Engineer: The target is an AraC family transcriptional regulator from Bacteroidaceae, or possibly one domain of it. Where does the 76-residue minibinder sit?

Analyst: Its first strand pairs with a target strand, its N-terminal loop runs along another, and its helix rests against a target helix. All structures and outcomes here are computed by prediction, with no assay behind them.

Engineer: The target sequence is: MNYARHFFLNHTLVHIYKGELFLRNQCGESLVIKSGDTAFVGRDSHLQLYYEKDMDDTCLMLFLELPLPFLCEFYHTFNENSLDTHSDALSVLHLLPLRPEIESLFQSLIPYIKSEEEISDRILQLKRLEGAYLLLNINKQYAAILFDFIGKCRLNIYDLLKPQTTDKIIWKKF

The starting binder is: DDVEISFDGDDLLKILKIDEADDGKLIIYVIDAKTGRLLFRAEIDDDDDDEEEGESEARALRADDDARDLLRALLD

Co-folded model of the target and the binder:
């Protein structure tokens, strides 16, 4: 079976428009996603992407990334303790339930993708906000994944020493 | 050991397209959905290996094409 590897630097929503894809992480977790499905992939994940070679169709998918600067700003919009950041070693690979609002988000991107004009940054920001809110509405525990940088940065000082990490950006004020 | 899909930049919206050619090779495209630019193209040569122990030599081609026409045909 042929596959490629991809490092997901950012939390990512992966939506399948056409075809079928198998995802597998280094811990042995796997997921099958097909046309109409959406997966939530946690950041800093190295995944193997398998395409079934006996399929006749092309596999076509969209990565909608939720980078840390966006998530820092999004986190600040929650002025209550309504976010449950409790984590029980949650998986970084999740199949989302089929919901009309999720399908609507990804269908709404098609006209922009097909347009000859460049998609504006403001439109992309609105789509990122919609995706992030959909995740939290599906499962409150996804807050622990989306905002993992809050806990990890505080608990993992050695990661701060290793590279010229963008830790100052990560620590935007609340 | 295998083909690593790698692309840089601030692209927050990407299309990944995987095709199987007639000779059994996989062709991977990564397209910046914001601009329509092809960011990455690679071919994977070995599709008979059920266990990924060996690996085919993958060749990455530089992207300088507008991939929007490909997307229109697929997305109708």
């Amino acid at each position: 079976m042929n596959y490629a590897r991809h490092f997901f630097l950012n939390h990512t929503l992966v939506h399948i428009y056409k075809g079928e894809l198998f995802l597998r992480n280094q811990c042995g977790e796997s997921l099958v996603i097909k046309s109409g499905d959406t997966a939530f992939v946690g950041r800093d994940s190295h995944l193997q992407l398998y395409y079934e070679k006996d399929m006749d169709d092309t596999c076509l998918m969209l990565f909608l990334e939720l980078p840390l600067p966006f998530l820092c700003e999004f986190y600040h919009t929650f002025n209550e303790n309504s976010l449950d950041t409790h984590s029980d070693a949650l998986s970084v690979l999740h199949l989302l339930p089929l919901r009309p609002e999720i399908e609507s988000l990804f269908q709404s991107l098609i006209p922009y993708i097909k347009s000859e004009e460049e998609i504006s940054d403001r439109i992309l920001q609105l789509k990122r906000l919609e995706g992030a809110y959909l995740l939290l509405n599906i499962n409150k525990q996804y807050a622990a994944i989306l905002f993992d940088f809050i806990g990890k940065c505080r608990l993992n000082i050695y990661d701060l020493l290793k590279p010229q990490t963008t830790d100052k950006i990560i620590w935007k004020k609340f | 050991d295998d083909v690593e899909i790698s692309f840089d930049g601030d692209d927050l919206l990407k299309i990944l397209k995987i095709d199987e050619a007639d000779d059994g090779k996989l062709i991977i495209y990564v397209i910046d959905a914001k601009t329509g630019r092809l960011l990455f193209r690679a071919e994977i040569d070995d599709d008979d290996d059920d266990e990924e122990e060996g690996e085919s030599e993958a060749r990455a081609l530089r992207a300088d094409d507008d991939a929007r026409d490909l997307l229109r045909a697929l997305l109708d």

The first round changes binder Glu4 to Arg and Asp50 to Phe. Is that worth keeping?

Analyst: No, predicted binding declines. In the N-terminal loop, Glu4 lies against target Arg5 and hydrogen-bonds to His46. Arg4 trades both for target Ile169, while Phe50 only grazes Trp171. Repulsion between the arginines is plausible, but either mutation could be responsible.

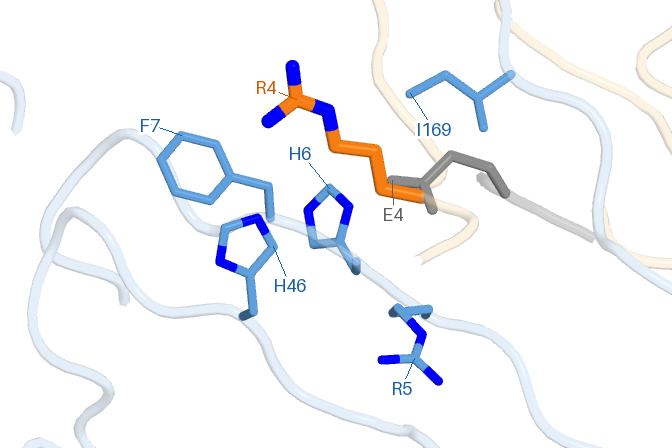
Binder Glu4 to Arg near target Arg5, His46 and Ile169, with the old side chain gray, the new one orange and target residues blue. These views use one predicted model apiece and draw its polar contacts as dashes; the text counts only contacts that most of the models share.

Engineer: Is binder Asp19 to Thr bad news for binding?

Analyst: No, the prediction is good news. This first-strand residue keeps its hydrogen bond to target Thr58, now packs against it too, and bonds to the backbone of Asp57. Removing a negative charge beside that aspartate may also help. This becomes the current lead.

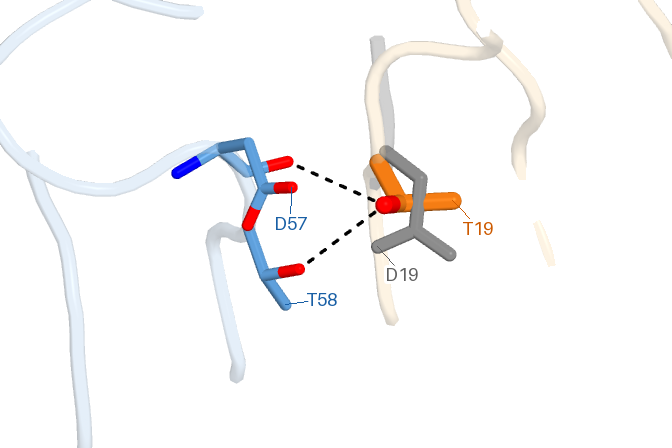
Binder Asp19 to Thr beside target Asp57 and Thr58.

Engineer: Changing binder Asp2 to Pro and Leu16 to Met leaves binding about equal. True or false?

Analyst: False, the variant is predicted to bind better, and both mutations carry forward. Pro2 still rests on target Tyr3 and Arg5, though without the aspartate's hydrogen bond and salt bridge. On the first strand, Met16 keeps target Met61 and Phe63 and also reaches Leu49. A longer, flexible side chain may suit that hydrophobic patch, but neither mutation can claim the gain alone.

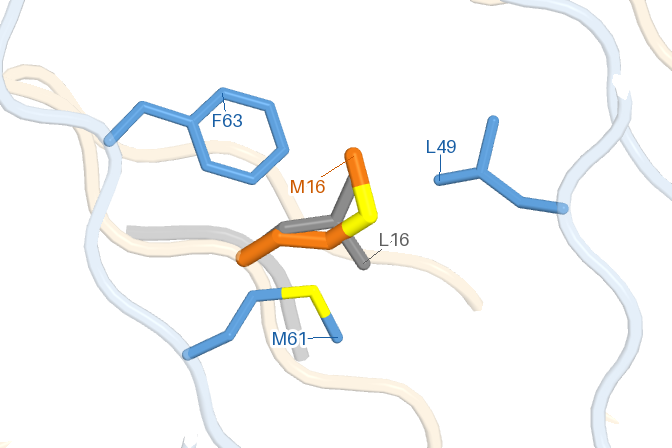
Binder Leu16 to Met among target Leu49, Met61 and Phe63.

Engineer: Does binder Glu20 to Lys enhance affinity over the current lead?

Analyst: No, predicted affinity is comparable, so the lead stays. This first-strand position exchanges a salt bridge with target Lys53 for hydrogen bonds to the backbones of Lys53 and Asp57, perhaps an even trade.

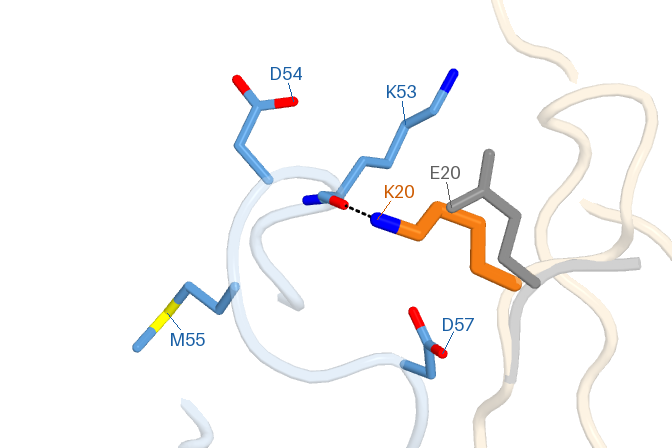
Binder Glu20 to Lys near target Lys53 and Asp57.

Engineer: Which way does binding move with binder Pro2 to Lys and Glu53 to Ser?

Analyst: Downward, in the prediction, so both are dropped. Lys2 contacts target Tyr3 and Phe174 but leaves Arg5, and binder Ile5 loses its packing on target Ala4 and His6. Binder position 53, in a loop, only brushes the target either way. A disturbed N-terminal loop may be the cost, though the mutations are not separated.

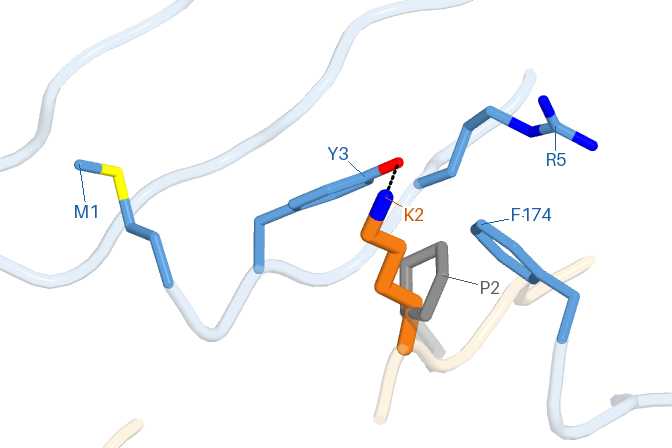
Binder Pro2 to Lys near target Tyr3, Arg5 and Phe174.

Engineer: Compared with the current lead, does binder Leu12 to Phe improve binding?

Analyst: No, modelled binding is on a par, and Leu12 stays. Both residues pair through the backbone with target Glu65 and touch Pro67. The ring adds packing on Glu65 and Arg128, so there seems to be room at this end of the strand, but no reward for filling it.

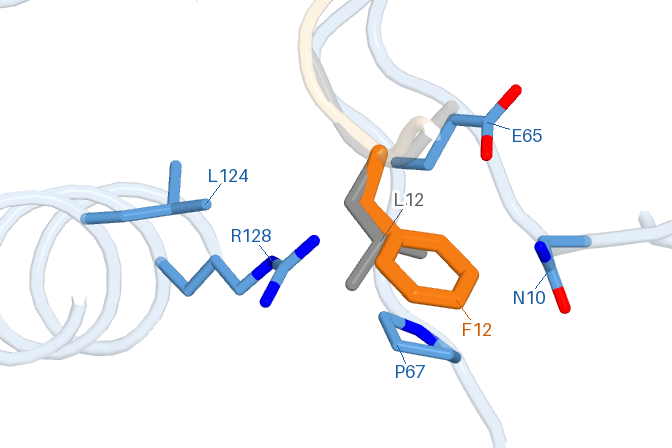
Binder Leu12 to Phe near target Glu65, Pro67 and Arg128.

Engineer: Would binder Pro2 to Ser with Glu20 to Arg be worth adopting?

Analyst: Not especially, as predicted binding barely changes. Ser2 keeps target Tyr3 but loses Arg5, and Arg20 gives up the salt bridge to target Lys53 for glancing contacts. Neither the proline nor that bridge looks essential.

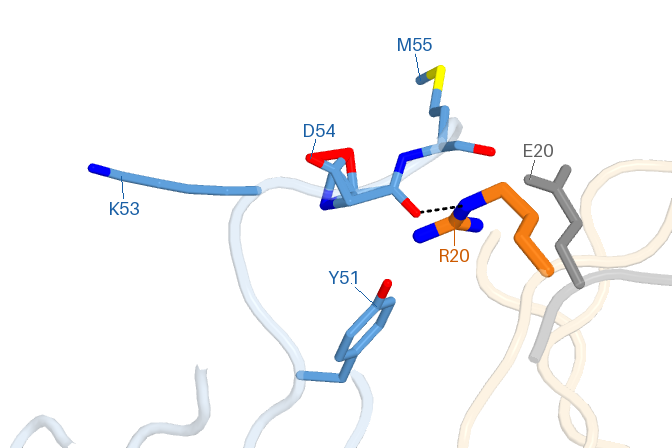
Binder Glu20 to Arg near target Tyr51, Lys53 and Met55.

Engineer: Does binder Thr35 to Asn harm binding?

Analyst: It is predicted to neither harm nor help, and Thr35 remains. Both small polar side chains lie against target Glu118 from the same binder loop.

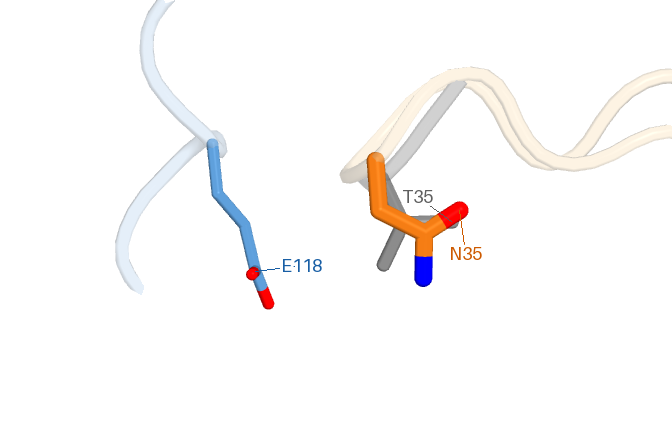
Binder Thr35 to Asn beside target Glu118.

Engineer: My claim is that binder Glu4 to Asp binds about as well as the current lead. True?

Analyst: True, as modelled, so the lead stands. The shorter acid keeps the salt bridge to target Arg5 but loses the hydrogen bond to His46. The charge may matter more than the reach.

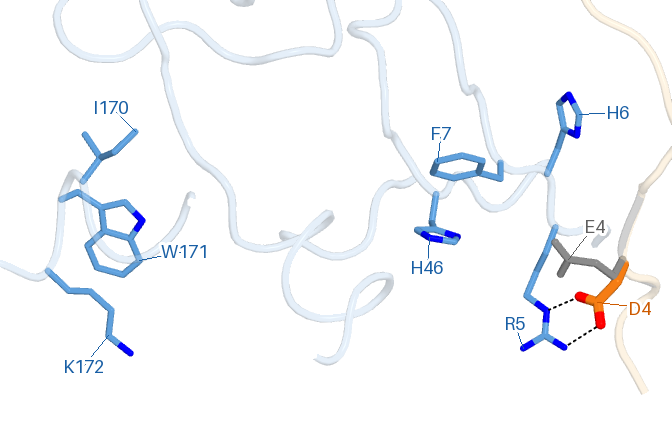
Binder Glu4 to Asp near target Arg5 and His46.

Engineer: Is affinity enhanced by binder Glu52 to Lys and Glu53 to Trp?

Analyst: No, it is expected to be comparable, and neither is kept. These loop positions have almost no target contact before and none that persists afterward. A new salt bridge between binder Asp46 and target Lys53 brings no evident gain.

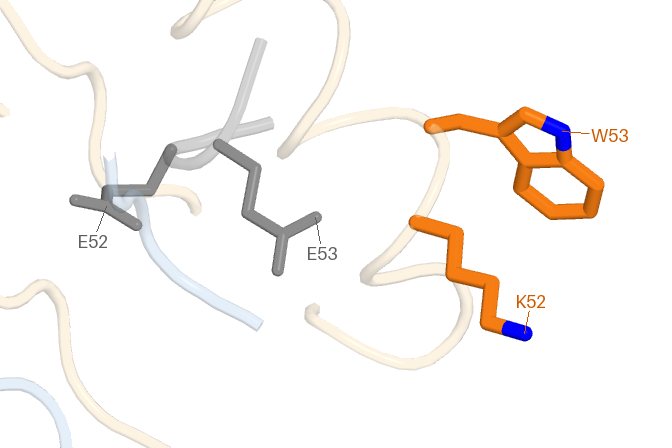
Binder Glu52 to Lys and Glu53 to Trp, with the old binder laid onto the new pose and no target residue close enough to draw.

Engineer: In which direction does binder Asp11 to Ala take binding?

Analyst: Upward, by prediction, making this the current lead. Just before the first strand, both residues only skim target Glu65, while binder Lys34 gains a hydrogen bond to the backbone of target Ile119. The local contacts explain little, though removing an acid near Glu65 could ease repulsion.

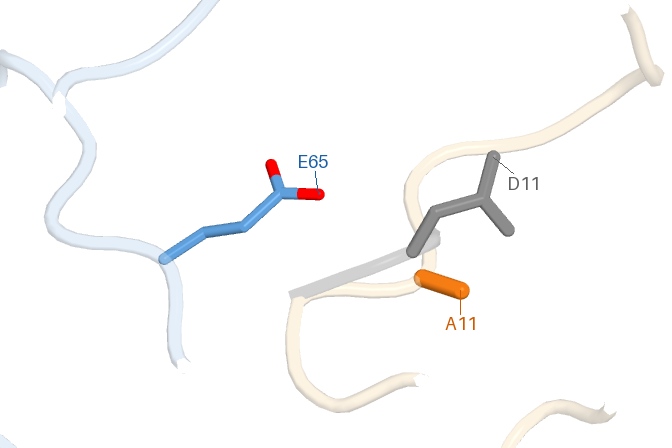
Binder Asp11 to Ala near target Glu65.

Engineer: Does binder Lys17 to His with Arg72 to Lys improve on the current lead?

Analyst: Yes, predicted binding improves, and both are kept. On the first strand, Lys17 just rests on target Thr58, whereas His17 hydrogen-bonds to Thr58 and the Cys59 backbone and packs on Leu60. Binder Thr19 loses its hydrogen bonds, however. In the helix, Lys72 stays against target Lys114, swapping a bond to its backbone for a salt bridge with Glu116. Either site could supply the gain.

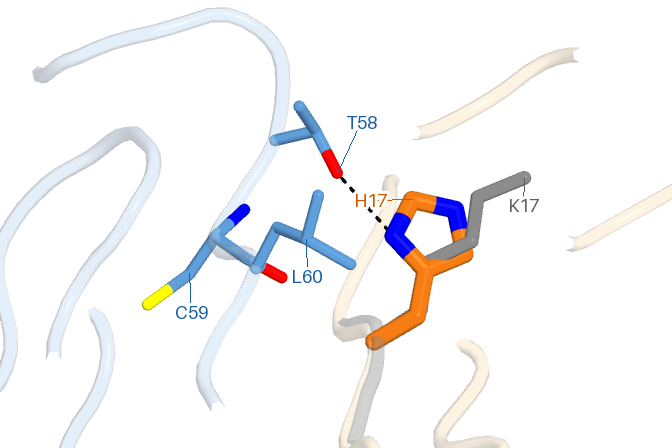
Binder Lys17 to His beside target Thr58, Cys59 and Leu60.

Engineer: Are binder Leu26 to Asp and Lys34 to Tyr worth keeping?

Analyst: No, computed binding declines. Tyr34 still packs on target Ile119 and Leu124 and hydrogen-bonds to Asp121, but the lysine's salt bridges to Glu118 and Asp121 are gone. On the second strand, Asp26 puts a charge where leucine lay against target Asn2, Tyr51 and Lys53, forming polar bonds with them. Binder His17 also loses its hydrogen bonds. Lost charge pairing is one plausible cause, and the cost of burying an acid is another.

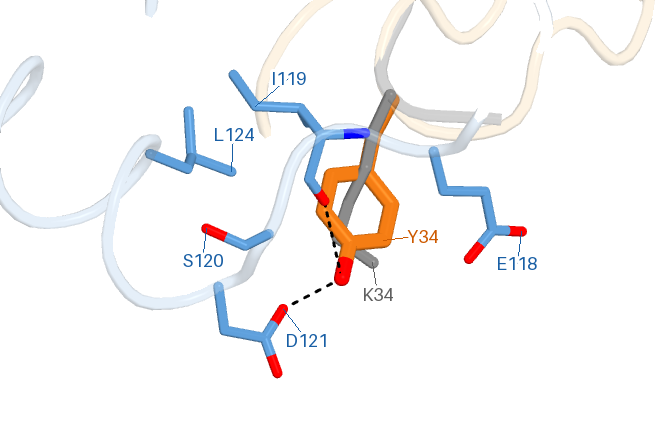
Binder Lys34 to Tyr near target Glu118, Ile119, Asp121 and Leu124.

Engineer: Is binder Glu4 to Asp bad news on the current lead?

Analyst: It is predicted to be neither good nor bad, so Glu4 stays. Asp4 again forms a salt bridge with target Arg5 and lets go of His46.

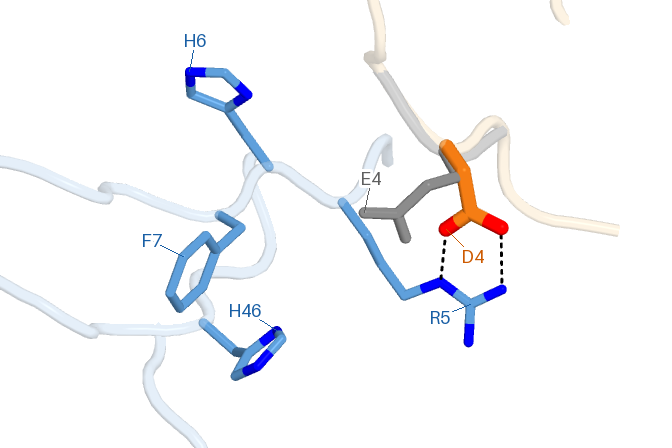
Binder Glu4 to Asp beside target Arg5 and His46.

Engineer: Combining binder Glu4 to Asp with Glu20 to Lys gives about equal binding. True or false?

Analyst: True in the prediction, and the lead is unchanged. Asp4 pairs with target Arg5 as before, and Lys20 replaces faint contacts with a hydrogen bond to the backbone of target Lys53. The two neutral mutations stay neutral together.

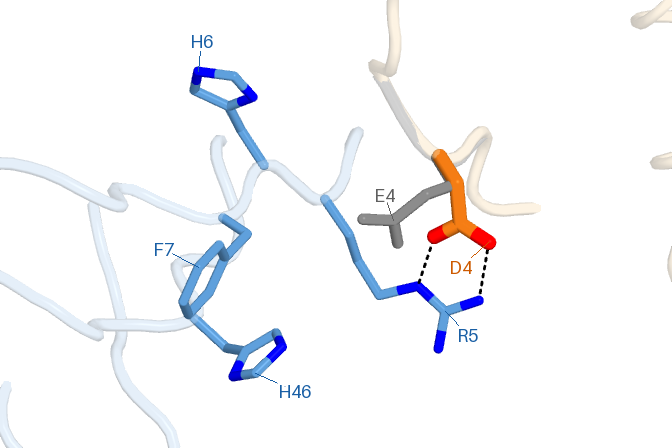
Binder Glu4 to Asp, from the paired variant, near target Arg5 and His46.

Engineer: Does binder Leu74 to Ala raise affinity?

Analyst: No, modelled affinity is comparable, and Leu74 remains. From the helix, alanine still touches target Leu60, and its backbone bonds to target Lys18. Binder Leu75 loses target Tyr17 and Ile110, so this end of the helix seems to tolerate some rearrangement.

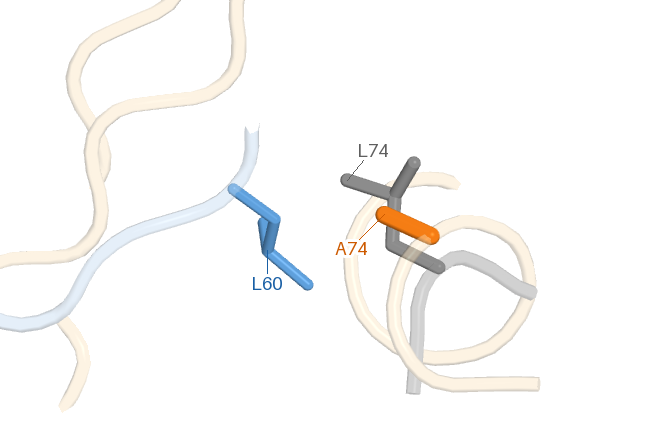
Binder Leu74 to Ala beside target Leu60.

Engineer: Which way does binding go with binder Phe7 to Val and Thr35 to Pro?

Analyst: Predicted binding deteriorates, so both are discarded. Val7 hardly reaches target His6, against which the phenylalanine packs. Pro35 still touches target Glu118, but neighboring Lys34 loses its salt bridge to that residue and its backbone bond to Ile119. The smaller side chain, a loop constrained by proline, or both could be to blame.

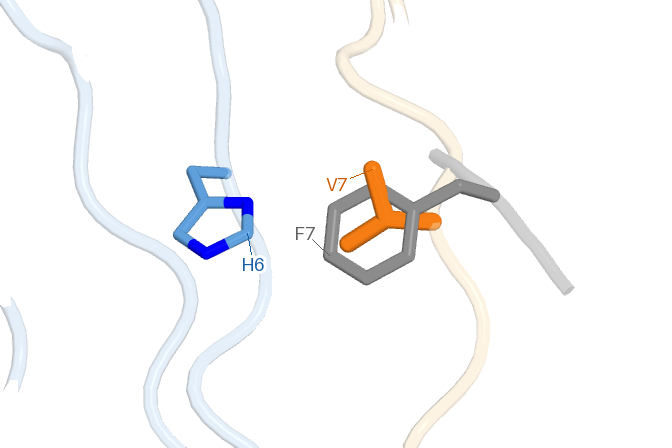
Binder Phe7 to Val beside target His6.

Engineer: Does binder Glu20 to Lys with Leu71 to Val improve on the current lead?

Analyst: No, predicted binding is on a par, and neither is adopted. Lys20 again bonds to the backbone of target Lys53. In the helix, Val71 touches target Leu60 instead of Ile113, which binder Ile15 picks up. The hydrophobic packing appears to be redistributed.

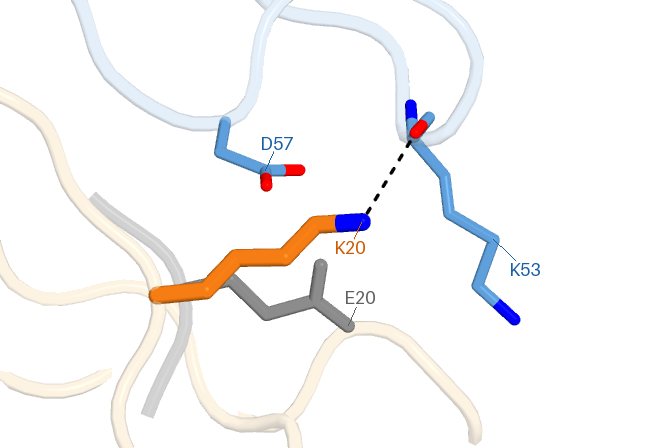
Binder Glu20 to Lys near target Lys53 and Asp57.

Engineer: Which design is best overall?

Analyst: The one carrying Asp2 to Pro, Asp11 to Ala, Leu16 to Met, Lys17 to His, Asp19 to Thr and Arg72 to Lys. It is predicted to bind far better than the start, with a confidently modelled interface.

Its sequence is: DPVEISFDGDALLKIMHITEADDGKLIIYVIDAKTGRLLFRAEIDDDDDDEEEGESEARALRADDDARDLLKALLD

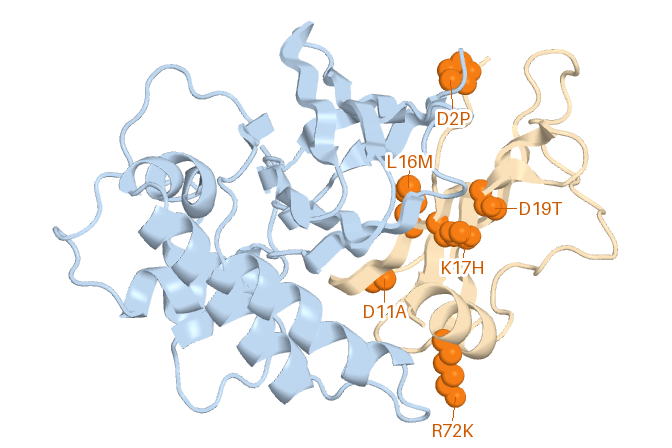
The whole final complex, with the target pale blue, the binder pale orange and side chains that differ from the start as orange spheres.

Engineer: What does this target want from a binder?

Analyst: The predictions favor a strand at binder positions 12 to 18 that pairs with target Cys59 through Glu65. Hydrophobic residues at 13, 15 and 16 cover its nonpolar face, and Lys14 meets target Glu65. Uncharged residues are favored over aspartate at 11 and 19, near the target's acids. Met16 and His17 belong to the best design, though each arrived with another mutation.

Around that strand, the predictions favor either acid at binder position 4 for target Arg5, Phe7 against target His6, Leu26 against target Tyr51, and Lys34 between target Glu118 and Asp121. The helix offers hydrophobic side chains at 71, 74 and 75 to target Leu60, Ile110 and Ile113, with smaller ones tolerated at 71 or 74, and a positive charge at 72 for target Glu116.

They disfavor variants that put positive charge at binder position 2 or 4, replace Leu26 and Lys34, or shrink Phe7 while putting proline at 35, although each of those losses comes from a pair of mutations. The changes tried at 12, 20 and 52 offer no predicted gain.